Engineer: The target is a site-specific integrase from Vibrio: MTLLRQQLIDEMAVRRFSPKTHASYLRWVKELSTTYDLSPDLLTDQQISVYLRTLTTERSLSSSTCAQALNAILFFYRAVLNREF

The starting antibody Fv, numbered sequentially along each chain, is: VH: QVQLQQSGTELMRPGASVKISCKAFGYDFTFKSMNWMKQRPGQGLDWIGYILTLGGLSTNNRKFKGKATLTVDRSSSTAYMELSSLTSEDSAVYYCARIDIDKNAFAYWGQGTLVTVSA VL: DIVLTQSPTYLAVSLGQRATISCRASESVTRYGSDQLHWYQQKPGQPPKLLIYRASNLASGIPARFSGSGSRTDFTLTINPVETDDVATYYCQQYVDGTSTFGSGTKLEIK

Computed backbone of the complex, before any changes:
């Protein structure tokens, strides 16, 4: 987790993301990981999809908040793990 | 610090169901998963599956579909596993375990619950 | 499912000598530069105890005479020197691709 967290920070810094975006993306990736007690590189596409669905079905988050979560997670997997889903 | 305390030995008859518990201490149970393992006498370990405390969603090893049902009670920090339609093949020690997220390994284990199924 | 094959099934070693236990995975357990292969010790009547995580990292409180090596599909647990407290069964384990599996186990005894 610590190594992947630093890689996420570095990828956001290179792209000059705002401090608010840094905090949001770190929080969403951490929450995804802690939901399964697994480092996010070990999660399957299905596990990630279940998490994203849970945000609307169990937590009733707004569409804008769910979009923030999706953007954070997509960025992490593309930029840090070089993975599409 | 992290402790998992399981319910006691179960002596069961074929065809019955049993529900064993795993109470968690020393961490925030609300946002964690719980894993379960089976170990038959003198044999190795089989991973049964996990349950997420968020939403009560579970995934079982397909080997245990229809056999094991995983649930949680967040208010009591307790995970449960129910074994249905018991046979002698279900006689085993059952463990709950939690991953240490930084190690990606089962660092915390319950003491085990012996289930014995006899005619 | 990734099958983990341990060898030998049974191992007898003299006190003070080296014990070597092998675990081979049916497919690579490497994910993003890290080998997701772990080793456990289990004594009768006790739950398994984590010894080595991610192939080569010593878990907290485990003596330095335990070490792990290997990568991708081929892994080794080494106990050197073997002491009487090491009489136990040893399991490798992986947790990648949404499912976990354990090796069949290696029982270590003292000659």
């Amino acid at each position: 987790m610590t190594l992947l967290r630093q890689q996420l920070i570095d990828e956001m810094a290179v792209r000059r993301f705002s401090p608010k975006t840094h905090a949001s993306y770190l929080r969403w990736v951490k929450e995804l990981s802690t939901t399964y007690d697994l480092s996010p590189d070990l999660l399957t596409d299905q596990q990630i999809s279940v998490y994203l669905r849970t945000l609307t079905t169990e937590r009733s988050l707004s569409s804008s908040t769910c979009a923030q979560a999706l953007n954070a997670i997509l960025f992490f997997y593309r930029a840090v793990l070089n993975r599409e889903f | 610090q992290v402790q998992l305390q399981q319910s006691g030995t179960e002596l069961m008859r074929p065809g019955a169901s049993v529900k064993i518990s795993c109470k968690a201490f020393g961490y925030d149970f609300t946002f964690k998963s719980m894993n379960w393992m089976k170990q038959r006498p003198g044999q190795g370990l089989d991973w049964i599956g996990y349950i997420l405390t968020l939403g009560g969603l579970s995934t079982n090893n397909r080997k245990f579909k229809g056999k094991a049902t995983l649930t949680v009670d967040r208010s009591s920090s307790t995970a449960y596993m129910e074994l249905s339609s018991l046979t002698s093949e279900d006689s085993a020690v059952y463990y709950c375990a939690r991953i240490d997220i930084d190690k990606n390994a089962f660092a915390y284990w319950g003491q085990g619950t012996l289930v014995t199924v006899s005619a | 499912d990734i099958v983990l094959t341990q060898s030998p099934t049974y191992l007898a070693v003299s006190l003070g000598q080296r014990a070597t236990i092998s675990c081979r995975a049916s497919e690579s357990v490497t994910r993003y530069g890290s080998d997701q292969l772990h080793w456990y010790q289990q004594k009768p009547g006790q739950p398994p105890k984590l010894l080595i995580y991610r192939a080569s990292n010593l878990a907290s409180g485990i003596p330095a005479r335990f070490s792990g090596s290997g990568s991708r599909t081929d892994f080794t647990l080494t106990i050197n020197p073997v002491e009487t407290d090491d009489v136990a069964t040893y399991y490798c384990q992986q947790y990648v691709d949404g499912t976990s599996t354990f090796g069949s186990g290696t029982k270590l005894e003292i000659k």

Analyst: Every structure and binding outcome here is a computational prediction, not a measurement.

Engineer: First is H:Y50G+H:L54F+L:Y95F, where H: and L: mark the heavy and light chains and target residues go unprefixed. H:Y50 touches Y36 and hydrogen-bonds to Q47, H:L54 lies against T54 and R59, and L:Y95 meets L38. True or false: this variant would outperform the start.

Analyst: False, it is predicted to bind far worse, with no reliable pose. Glycine removes both a ring and a hydrogen-bonding group, a plausible cause, though any of the three could contribute. The start remains the working design.

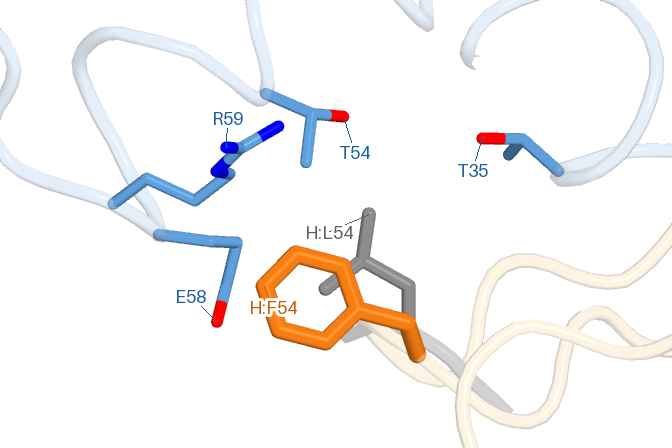
H:L54F overlaid on the earlier pose near T54 and R59, with the old side chain gray, the new orange and target residues blue. These views use one predicted model apiece and draw its polar contacts as dashes; the text goes by what most predictions agree on, which may be fewer bonds.

Engineer: H:N104 hydrogen-bonds to the S39 backbone and touches L42. Any binding penalty from H:N104D?

Analyst: None; it's a large predicted bonus, and it joins the working design. Aspartate keeps both contacts and adds L38. Elsewhere, H:L54 reaches E58, while H:S33 loses its hydrogen bonds to Y36 and D37. The similarly shaped, charged side chain may seat CDR-H3 better, but these contacts don't explain so large a gain.

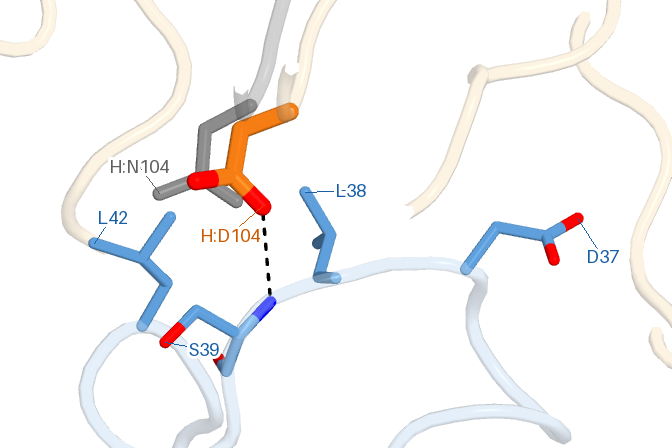
H:N104D beside L38, S39 and L42.

Engineer: H:K32 rests against T34, and L:Q36 against L42. What's H:K32H+L:Q36I likely to do to binding?

Analyst: Likely diminish it greatly; the prediction finds no dependable arrangement. Histidine lacks lysine's reach and most of its charge, and branched isoleucine may fit poorly. Either could be responsible.

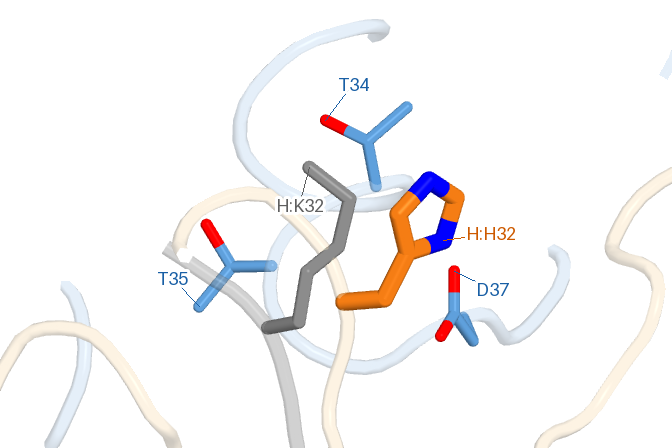
H:K32H near T34, T35 and D37.

Engineer: H:S33 only grazes T35, Y36 and D37, while H:I101 contacts the target's S33, T34 and D37. Assess whether H:S33V+H:I101E damages binding.

Analyst: It doesn't; predicted binding improves, and both are kept. Valine settles against Y36. Glutamate forms a salt bridge with K30 and a hydrogen bond with T34, despite sitting near the like-charged D37. H:K32 now bonds to the T34 backbone and pairs with D37, though H:L52 loosens from T35 and Y36. The gains presumably outweigh the repulsion, but neither substitution can take sole credit.

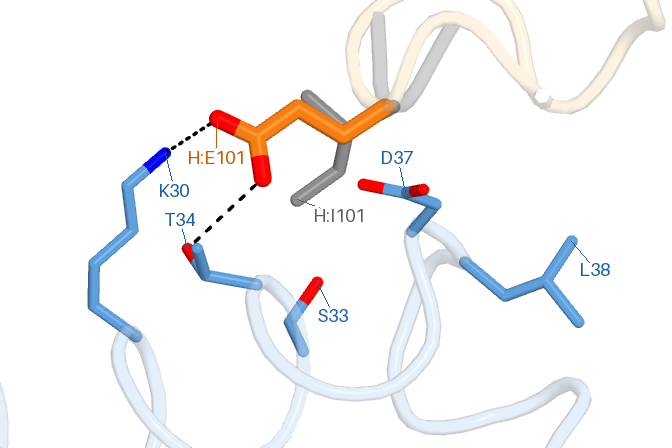
H:I101E among K30, T34 and D37.

Engineer: H:S58 has no lasting target contact, while L:Y32 nestles among L4, D41 and L81. True or false: H:S58A+L:Y32R would outperform the working design.

Analyst: False, it is expected to underperform. Alanine makes no steady contact either. Arginine keeps L81 and hydrogen-bonds to the V80 backbone, but gives up L4 and D41, probably a poor trade.

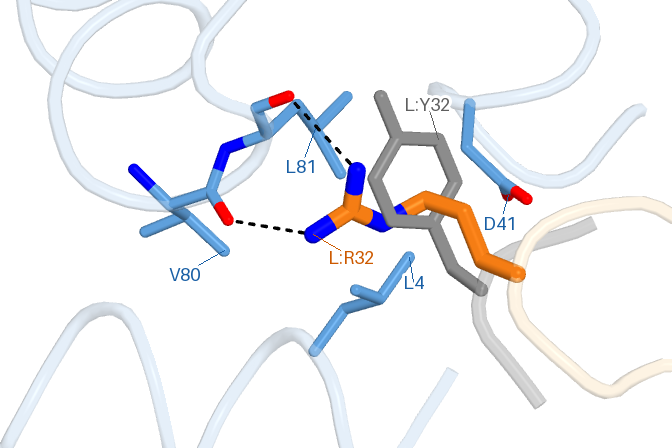
L:Y32R with L4, D41, V80 and L81.

Engineer: Any penalty from L:Y32R alone, replacing that same ring against L4, D41 and L81?

Analyst: Yes, a large predicted penalty, with the same exchange of contacts. A flexible, charged chain apparently cannot replace a broad ring on this partly hydrophobic patch. H:S58A seems to soften the loss in the previous variant, for reasons the contacts don't reveal.

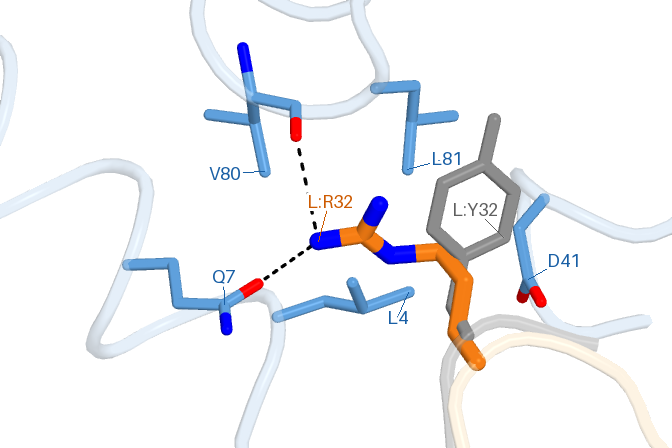
L:Y32R with L4, Q7, D41, V80 and L81.

Engineer: H:L54 touches T54, E58 and R59, H:E101 bonds with K30 and T34, and L:G98 skims L42 and T44. What's H:L54F+H:E101Q+L:G98N likely to do?

Analyst: Likely weaken binding sharply, with no convincing modelled complex. Glutamine cannot keep the K30 salt bridge, and the other two add bulk that may crowd the interface. Their effects can't be separated.

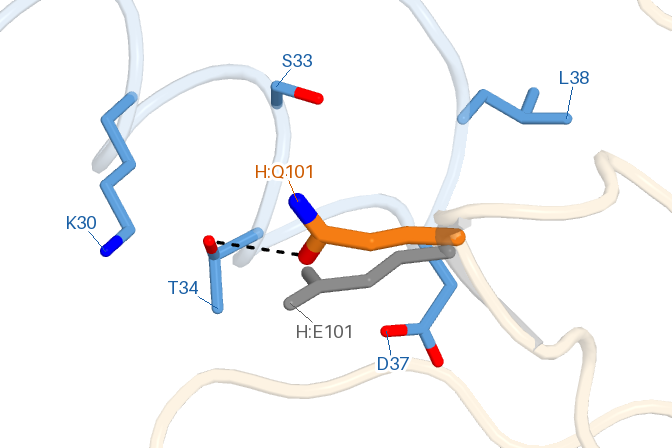
H:E101Q near K30, T34 and D37.

Engineer: H:I99 sits against D37 and L38. Assess whether H:I99E damages binding.

Analyst: It does; predicted binding suffers badly, and the pose becomes uncertain. The likely reason is that glutamate puts negative charge beside D37 while depriving L38 of a hydrophobic partner.

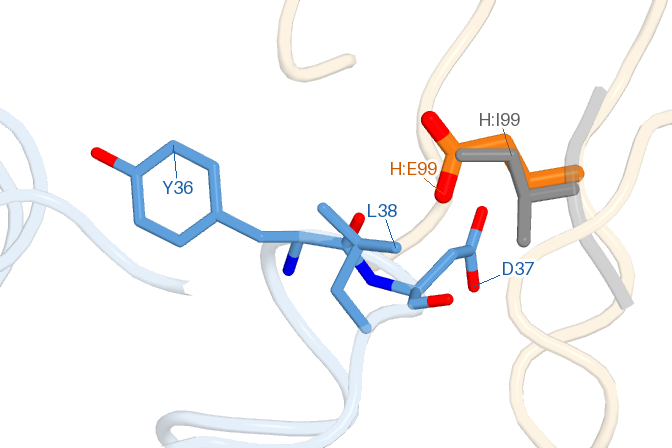
H:I99E overlaid on the earlier pose beside Y36, D37 and L38.

Engineer: H:I99 touches D37 and L38, H:D104 holds the S39 backbone and L42, and L:Y95 meets L38. True or false: H:I99L+H:D104G+L:Y95N would outperform the working design.

Analyst: False, it is predicted to fall far short, without a trustworthy pose. Two partners of L38 change, and glycine removes the side chain bonding to S39, so several supports may fail together.

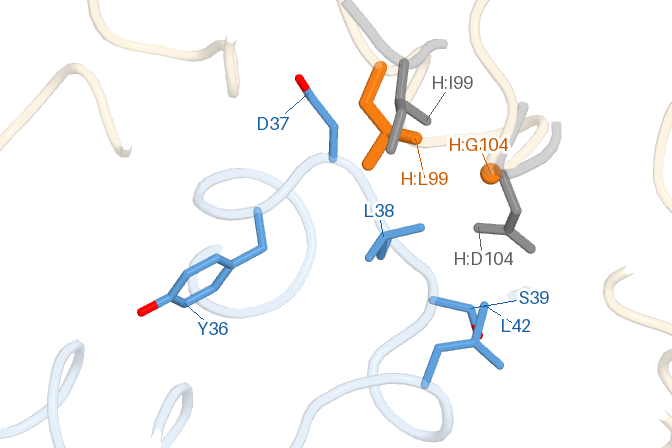
H:D104G and H:I99L overlaid on the earlier pose near D37, L38, S39 and L42.

Engineer: H:Y50 engages Y36 and Q47, H:R98 forms a salt bridge with D37, and H:I99 contacts D37 and L38. Any penalty from H:Y50L+H:R98N+H:I99T?

Analyst: Yes, a heavy computed penalty, and no clear placement. Leucine cannot bond to Q47, asparagine lacks the positive charge, and threonine offers less hydrophobic surface. Each may contribute.

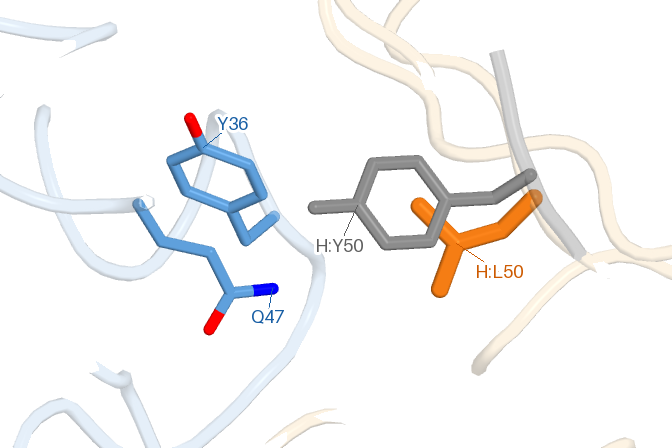
H:Y50L overlaid on the earlier pose beside Y36 and Q47.

Engineer: H:L52 now only brushes T35, Y36, V50 and T54. What's H:L52H likely to do?

Analyst: Diminish predicted binding greatly. Histidine actually makes steadier contact with T35 and Y36, so the contacts don't explain the loss. Partly burying a polar ring might cost more than it returns.

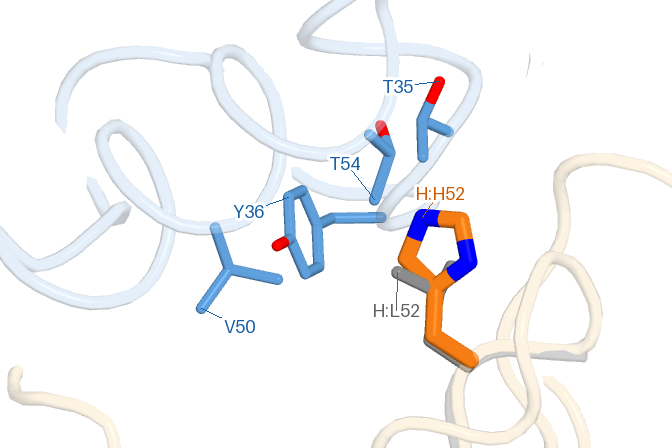
H:L52H among T35, Y36, V50 and T54.

Engineer: Assess whether H:Y50T damages binding, given the tyrosine's contact with Y36 and bond to Q47.

Analyst: It does; modelled binding suffers. Threonine appears too short to reach either partner. H:L57 gains contact with V50 and H:R74 pairs with E58, but these apparently don't compensate.

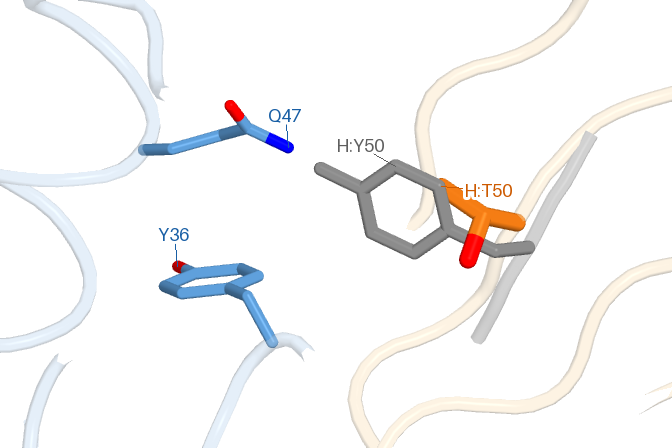
H:Y50T beside Y36 and Q47.

Engineer: L:Y32 touches L4, D41 and L81, and L:G98 lies at the fringe of L42 and T44. True or false: L:Y32F+L:G98T would outperform the working design.

Analyst: False, predicted binding is far worse and the pose unresolved. The ring survives, so the cause may be the missing hydroxyl, threonine's bulk where glycine sits, or both.

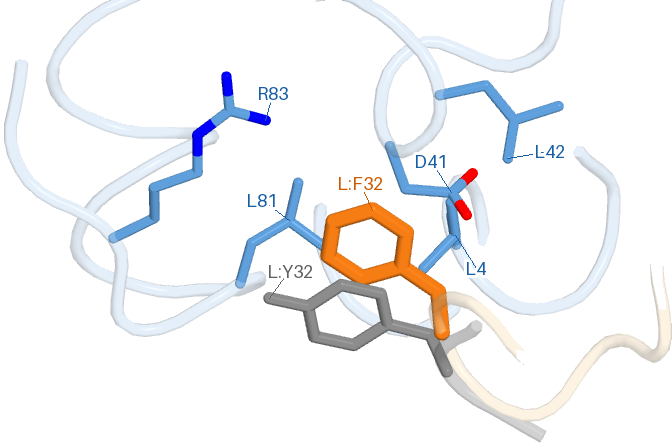
L:Y32F overlaid on the earlier pose near L4, D41 and L81.

Engineer: Any penalty from H:Y50R, again replacing the partner of Y36 and Q47?

Analyst: Yes, a severe predicted penalty, with no credible pose. Arginine has length and hydrogen-bond donors, so reach alone seems insufficient. Every replacement here is consistent with a preference for tyrosine's rigid ring and hydroxyl.

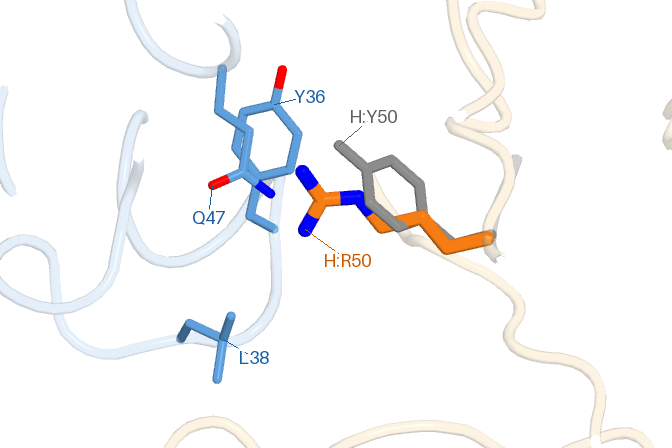
H:Y50R overlaid on the earlier pose near Y36, L38 and Q47.

Engineer: H:V33 leans on Y36, and L:Y32 on L4, D41 and L81. What's H:V33W+L:Y32V likely to do?

Analyst: Likely reduce binding steeply; the prediction settles on no firm arrangement. Tryptophan may overfill one site while valine underfills the other, though neither is tested alone.

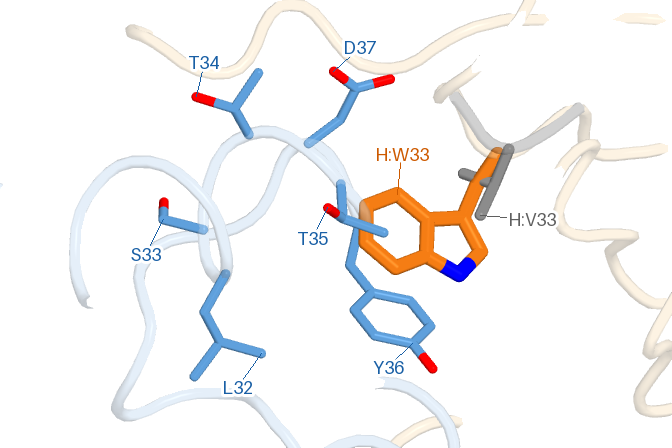
H:V33W overlaid on the earlier pose near T35, Y36 and D37.

Engineer: H:K32 bonds to the T34 backbone and pairs with D37, H:L57 grazes V50 and R53, and L:G33 has no consistent contact. Assess whether H:K32R+H:L57V+L:G33S damages binding.

Analyst: It doesn't; predicted binding improves, and all three carry forward. Arginine keeps the D37 salt bridge and trades the T34 bond for packing. Valine rests against V50. Serine touches L4 and hydrogen-bonds to D41 through both backbone and side chain. Those new bonds are a plausible explanation, but the gain belongs to the set.

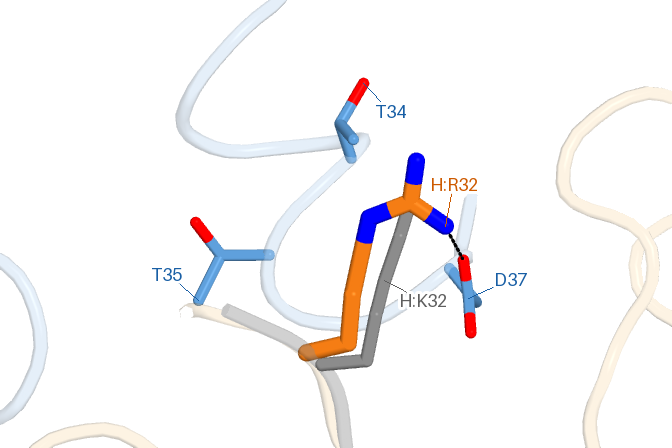
H:K32R beside T34, T35 and D37.

Engineer: H:R32 touches T34 and pairs with D37, H:L54 meets T54, E58 and R59, and L:Y95 covers L38. True or false: H:R32Y+H:L54M+L:Y95K would outperform the working design.

Analyst: False, it is expected to bind far worse, with no reliable placement. Losing a salt bridge and putting charge against L38 are both plausible causes; methionine's share is unknown.

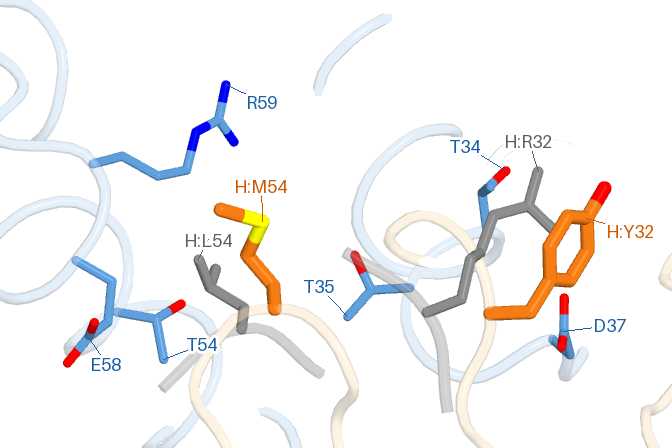
H:L54M and H:R32Y overlaid on the earlier pose near T34, D37, T54, E58 and R59.

Engineer: Which design is best overall?

Analyst: The one carrying H:K32R+H:S33V+H:L57V+H:I101E+H:N104D+L:G33S. It has a confidently modelled interface and is predicted to bind far better than the start: VH: QVQLQQSGTELMRPGASVKISCKAFGYDFTFRVMNWMKQRPGQGLDWIGYILTLGGVSTNNRKFKGKATLTVDRSSSTAYMELSSLTSEDSAVYYCARIDEDKDAFAYWGQGTLVTVSA VL: DIVLTQSPTYLAVSLGQRATISCRASESVTRYSSDQLHWYQQKPGQPPKLLIYRASNLASGIPARFSGSGSRTDFTLTINPVETDDVATYYCQQYVDGTSTFGSGTKLEIK

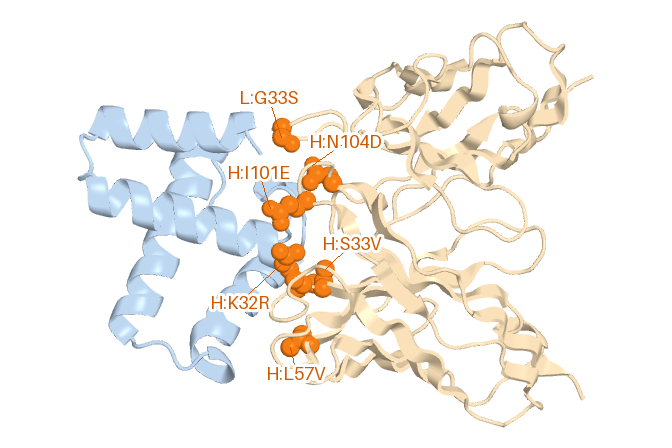
The final complex, with the target pale blue, the binder pale orange and side chains differing from the start as orange spheres.

Engineer: What does this target want from a binder?

Analyst: The predictions favor positive charge facing D37, from H:R32 and H:R98, and nonpolar surface over L38, from H:I99 and L:Y95. They favor tyrosine at H:Y50 for Y36 and Q47, and at L:Y32 for L4, D41 and L81. Acidic side chains suit particular spots: H:D104, by the S39 backbone, is the only gain isolated to one substitution, while H:E101 reaches K30. Small side chains also appear in the favored combinations: H:V33 against Y36, H:V57 against V50, and L:S33 bonding to D41.

The predictions argue against an acid at H:I99, histidine at H:L52, threonine or arginine at H:Y50, and arginine at L:Y32. New contacts alone are a poor guide, since several variants gain some and still lose predicted binding.